# Editing a minibinder against an Actinomycetes histidine phosphatase family protein

The target was a histidine phosphatase family protein from Actinomycetes.

Target sequence: MGRTRLYLVRHGEQDPACGHAPDGGLSPHGRDQAERLGQRLRTVPFTAIHHSPLPRAAQTAAIVAGYLPRVPAHACDLVTDRTPVPSPGQRDSYPGRWHTWLDGVPPDERDEDALVLRAAVDHFGVTSAGDRDELLITHNFVIGWFVRHVLDAPTWRWIGLHQDNCAITVVQWASDRPPVLVSYNDTGHLPP

Starting binder: MSAEARKWLKRAMNLAYQLEKLFKMLKRAAEGGSPGYALKILKVIIERNRSYQEALKKLEEALS

All structures and binding outcomes here were predicted by computer, and none was measured.

## 1. Serine 34 to histidine

Ser34, in the loop between the binder's two helices, had no consistent contact with the target. The histidine variant behaved as a weaker predicted binder than the template (the best design so far, here the starting one). It could not be placed reliably on the target, so no contacts explained the loss.

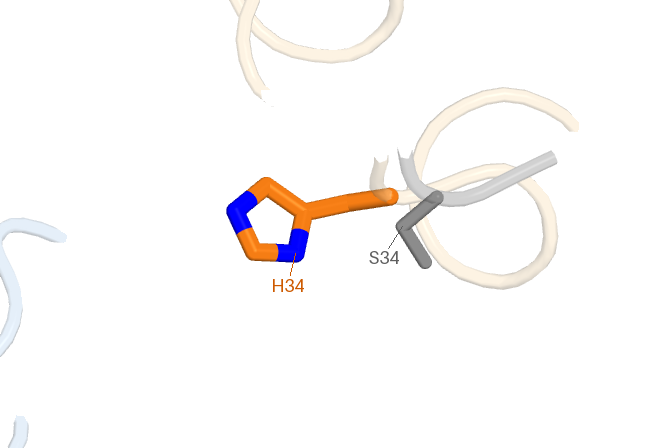
Serine 34 to histidine, with the old side chain gray and the new one orange; target residues, blue in close-ups, were too distant to draw. Dashes in these pictures mark polar contacts in a single prediction; the text counts only contacts that most of the models share.

## 2. Arginine 11 to alanine, glutamate 47 to phenylalanine

Arg11, on helix 1, lay against target Pro88 and formed a salt bridge with Glu112, while Glu47, on helix 2, rested on target Leu115. With both replaced, predicted affinity fell far below the template's. The binding mode became uncertain. Losing the salt bridge was a plausible cause, but either edit could have contributed.

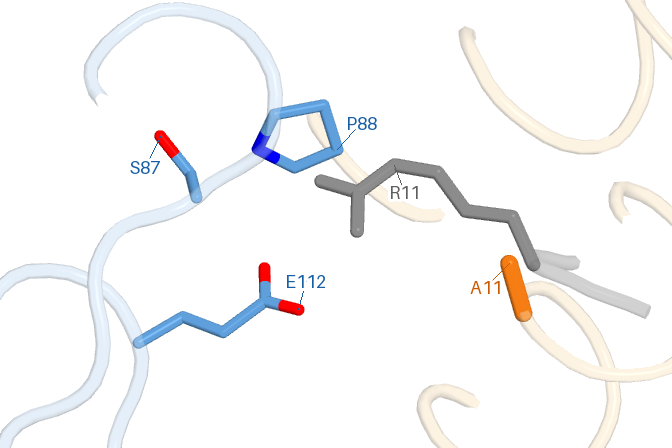
Arginine 11 to alanine, with target Ser87, Pro88 and Glu112.

## 3. Glutamine 18 to arginine

Gln18, on helix 1, only grazed target Arg110 and Glu112. Due to the arginine edit, the modelled interaction was severely undermined. No dependable complex emerged, though a longer, positive side chain may have been crowded there or repelled by Arg110.

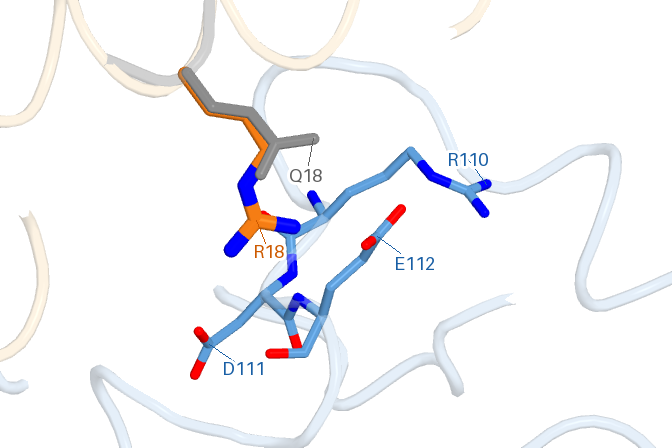
Glutamine 18 to arginine, overlaid on the template's pose, with target Arg110, Asp111 and Glu112.

## 4. Lysine 21 to glutamate

Lys21, on helix 1, held target Asp108 through a salt bridge and a hydrogen bond to its backbone. The glutamate variant was predicted to be a badly compromised binder. Its placement was unresolved, but reversing the charge would be expected to remove both interactions and set two acids against each other.

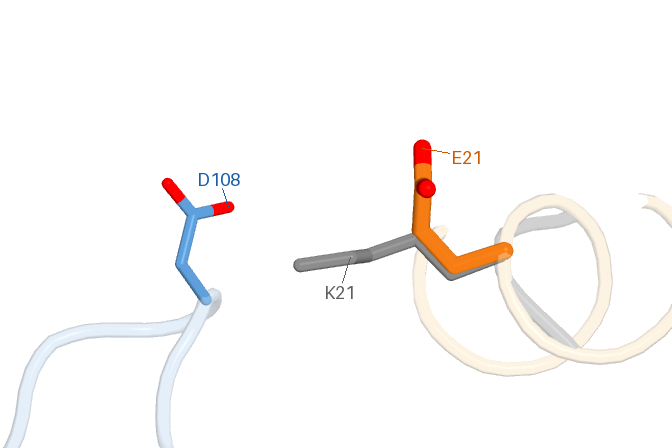
Lysine 21 to glutamate, overlaid on the template's pose, with target Asp108.

## 5. Glutamate 47 to aspartate

This edit shortened Glu47, the helix 2 residue resting on target Leu115, by one methylene. Relative to the template, computed affinity was sharply lowered, and no clear binding mode remained. Since the charge was unchanged, the likely problem was aspartate's shorter reach or its poorer fit in a helix.

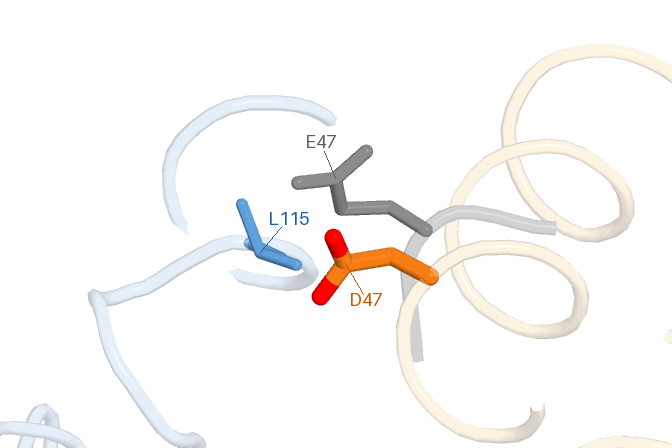
Glutamate 47 to aspartate, with target Leu115.

## 6. Arginine 11 to methionine

Here Arg11, the partner of target Pro88 and Glu112, was edited alone. The change to methionine greatly undermined the predicted interaction and left the complex ill defined. Methionine is long enough to cover a proline but carries no charge, which suggested that packing alone was insufficient.

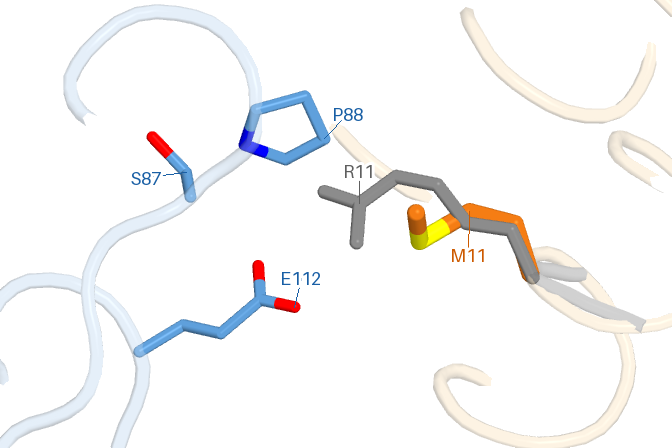
Arginine 11 to methionine, overlaid on the template's pose, with target Ser87, Pro88 and Glu112.

## 7. Arginine 11 to lysine

Lysine kept a positive charge where Arg11 had met target Pro88 and Glu112. This variant behaved as a much weaker predicted binder, with no trustworthy placement. Taken with methionine, it implied a need for arginine itself, whose flat guanidinium group reaches farther and can engage both oxygens of a carboxylate.

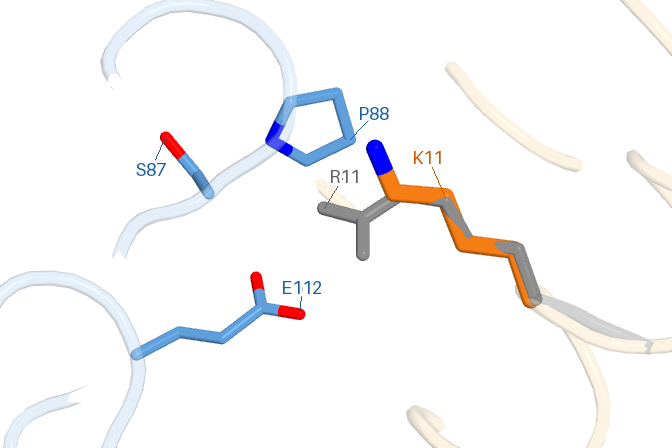
Arginine 11 to lysine, overlaid on the template's pose, with target Ser87, Pro88 and Glu112.

## 8. Lysine 40 to glutamine, arginine 48 to glutamate

On helix 2 of the template, still the starting design, Lys40 leaned on target His123. Arg48 formed a salt bridge with target Asp111 and a hydrogen bond to the backbone of Glu112. With both edits, predicted affinity was greatly raised, and this variant became the template.

Gln40 stayed against target His123 and added a hydrogen bond to it, while Glu48 merely brushed target Leu115. Binder Gln18 also gained a hydrogen bond to the backbone of target Pro107. The binder may have settled into a better fit despite losing a salt bridge, but neither edit could be credited alone.

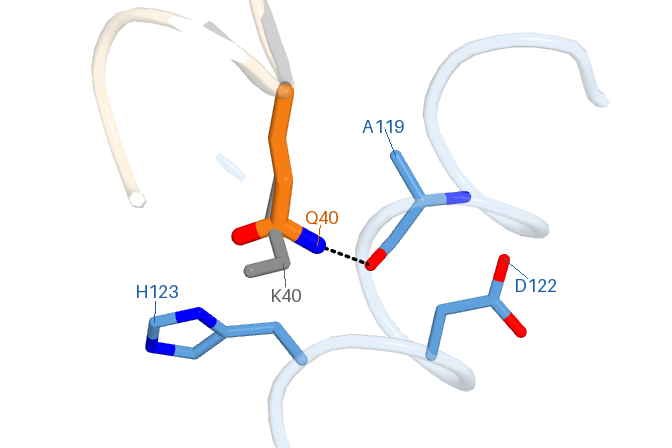
Lysine 40 to glutamine, with target Ala119, Asp122 and His123.

## 9. Serine 51 to arginine

Ser51, farther along helix 2, made no lasting target contact. Due to the arginine edit, the modelled interaction was strongly reinforced, and the edit was carried forward.

Arg51 formed salt bridges with target Glu112 and Asp113, so the gain probably came from reaching an acidic patch beyond serine's range. Binder Glu48 now sat against target Leu115, while binder Gln40 lost its hydrogen bond to target His123.

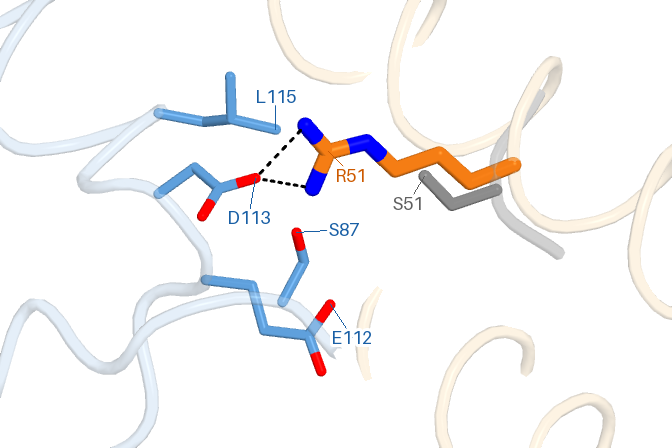
Serine 51 to arginine, with target Ser87, Glu112, Asp113 and Leu115.

## 10. Tyrosine 37 to arginine

Tyr37, early in helix 2, covered target Cys76, Leu78 and His123. The arginine variant behaved as a compromised binder in the prediction and was dropped. Arg37 touched the same residues and even added a hydrogen bond to the backbone of target Ala75, so the contacts did not explain the decline. A positive charge may have suited this spot poorly.

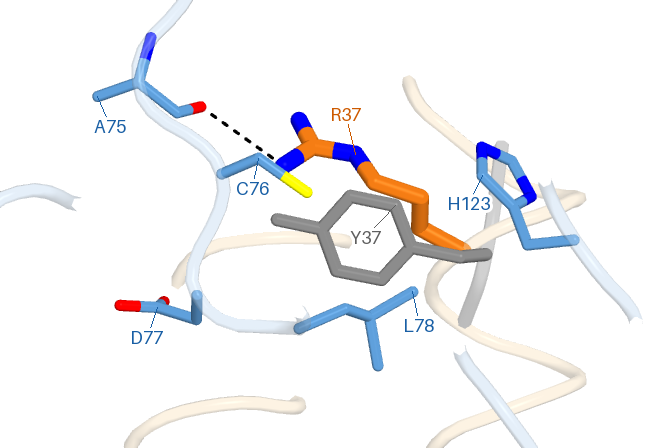
Tyrosine 37 to arginine, with target Ala75, Cys76, Leu78 and His123.

## 11. Glutamine 18 to tyrosine

In this template, Gln18 donated a hydrogen bond to the backbone of target Pro107. With tyrosine in its place, expected affinity was much lower, and the binder had no settled position. Arginine had also fared badly here, suggesting little room for larger side chains.

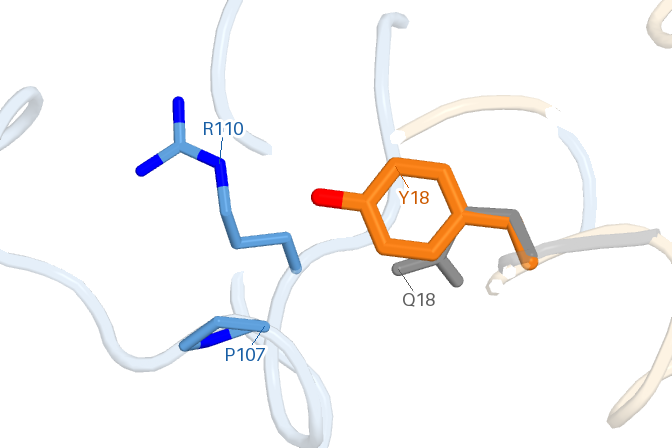
Glutamine 18 to tyrosine, overlaid on the template's pose, with target Pro107 and Arg110.

## 12. Serine 34 to histidine

Loop residue Ser34 still lacked a regular target partner. Due to the histidine edit, the predicted interaction was reinforced, and the variant became the template.

His34 lay against target His74, a contact its ring could plausibly make more easily than a small serine. The same edit had hurt in variant 1, so its value apparently depended on the intervening edits at binder positions 40, 48 and 51.

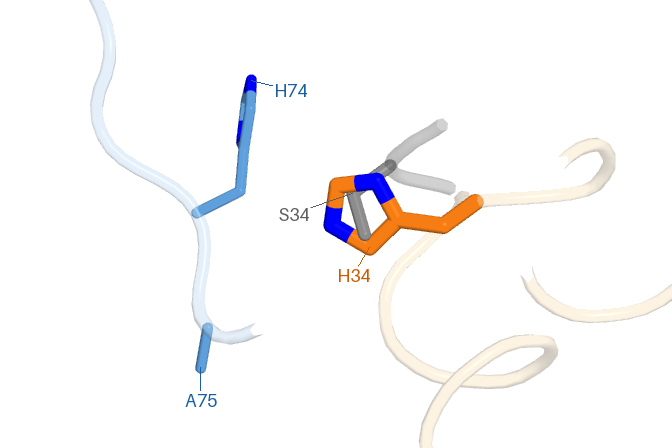
Serine 34 to histidine, with target His74 and Ala75.

## 13. Edits at positions 17, 28, 44 and 48

This variant combined tyrosine 17 to valine, arginine 28 to histidine, valine 44 to aspartate and glutamate 48 to leucine. On helix 1, Tyr17 had touched target Pro107 and hydrogen bonded to Asp108, while Arg28 formed a salt bridge with target Asp77. On helix 2, Val44 had covered target Leu115 and Val116, with binder Glu48 also against that leucine.

The variant behaved as a far poorer predicted binder and was discarded. No reliable pose was available to divide the blame. Putting aspartate against a hydrophobic patch was one suspect, as was removing the partners of the two target aspartates.

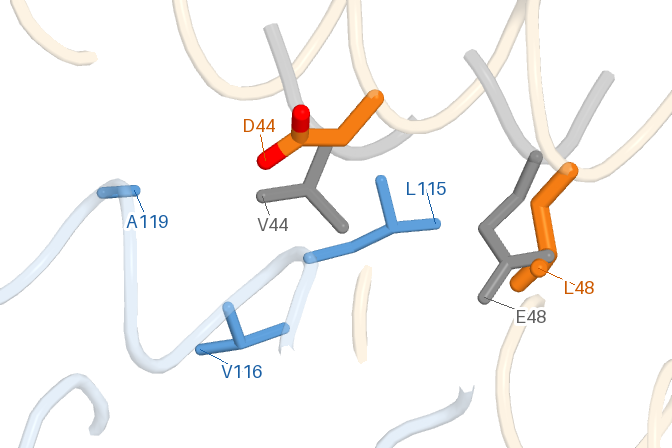
Valine 44 to aspartate and glutamate 48 to leucine, with target Leu115, Val116 and Ala119.

## 14. Edits at positions 14, 37, 40 and 48

The edits were asparagine 14 to phenylalanine, tyrosine 37 to glutamate, glutamine 40 to alanine and glutamate 48 to valine. Asn14, on helix 1, had no persistent contact. Tyr37 had hydrogen bonded to target His50 and covered Cys76, Leu78 and His123. Gln40 had touched target Leu78 and His123, and Glu48 had rested on target Leu115. Relative to the template, computed affinity was raised, and all four edits were kept.

Phe14 nestled against target Pro107, Arg110 and Glu112. Glu37 preserved the tyrosine's packing but hydrogen bonded to target His74 instead. Ala40 touched target Leu78, and Val48 only skimmed target Leu115. Elsewhere, binder Tyr17 settled against target Asp108, and binder Lys21 no longer sat near the like charge of target Arg82. The added aromatic surface and reduced repulsion could both have helped, but no edit was isolated.

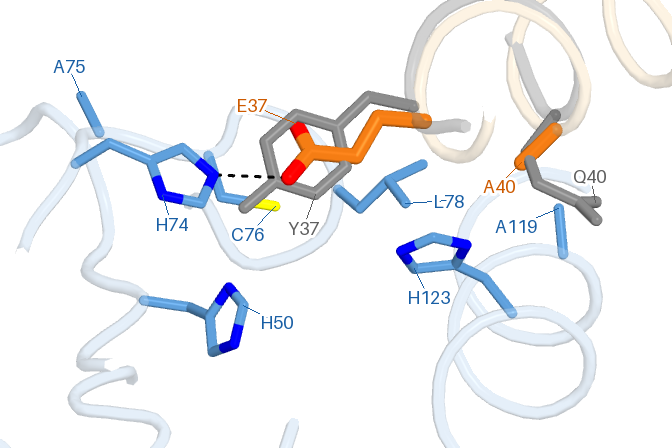
Tyrosine 37 to glutamate and glutamine 40 to alanine, with target His50, His74, Cys76, Leu78 and His123.

## 15. Edits at positions 17, 40, 41 and 50

This variant carried tyrosine 17 to arginine on helix 1, plus alanine 40 to glutamine, isoleucine 41 to valine and arginine 50 to lysine on helix 2. Tyr17 had lain against target Asp108 and hydrogen bonded to it. Ala40 and, marginally, Ile41 had touched target Leu78, while Arg50 had no stable partner. The predicted interaction was essentially undisturbed, and the template stayed.

Arg17 formed a salt bridge with target Asp108, and Gln40 met target His123. Val41 and Lys50 behaved like their predecessors, while binder Gln18 lost its hydrogen bond to target Pro107. The gains and losses may have cancelled.

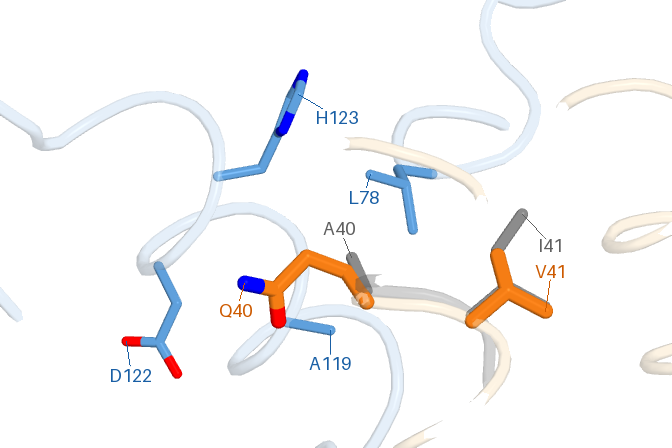
Alanine 40 to glutamine and isoleucine 41 to valine, with target Leu78, Ala119, Asp122 and His123.

## What this target wanted from a binder

Variant 14 was the best overall, with a confidently modelled interface and far better predicted binding than the start. It carried Phe14, His34, Glu37, Ala40, Val48 and Arg51.

Final binder: MSAEARKWLKRAMFLAYQLEKLFKMLKRAAEGGHPGEALAILKVIIEVNRRYQEALKKLEEALS

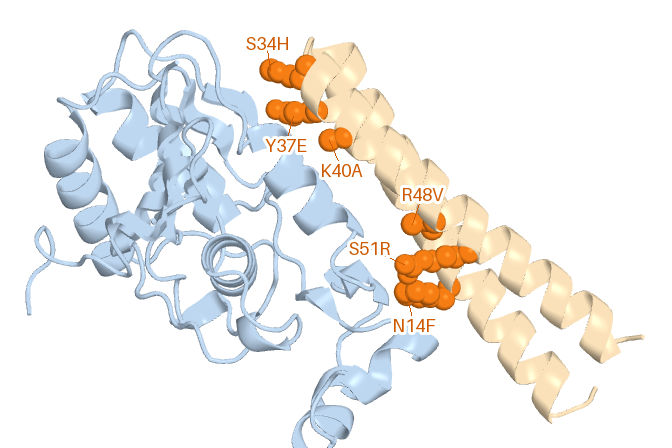
The final complex, with the target pale blue, the binder pale orange and side chains that differed from the start as orange spheres.

The predictions favored positive side chains placed at particular target acids: Arg11 at Glu112, Lys21 at Asp108, and Arg51 at Glu112 and Asp113. Binder Arg28 likewise paired with target Asp77, though it was never edited alone. Around these, the best design offered aromatic Phe14 near target Pro107, hydrophobic Val44 on target Leu115 and Val116, and His34 and Glu37 at target His74. Apart from His34, which depended on its background, these were tested only in combinations. Binder position 17 appeared to accept either tyrosine or arginine as a partner for target Asp108, and positions 40 and 48 tolerated several side chains.

The predictions disfavored replacing binder Arg11, even with lysine, reversing the charge of Lys21, shortening Glu47, enlarging Gln18 and possibly putting an acid at position 44. Added positive charge needed a suitable partner: arginine was favored at position 51 but was best avoided at 18 and 37.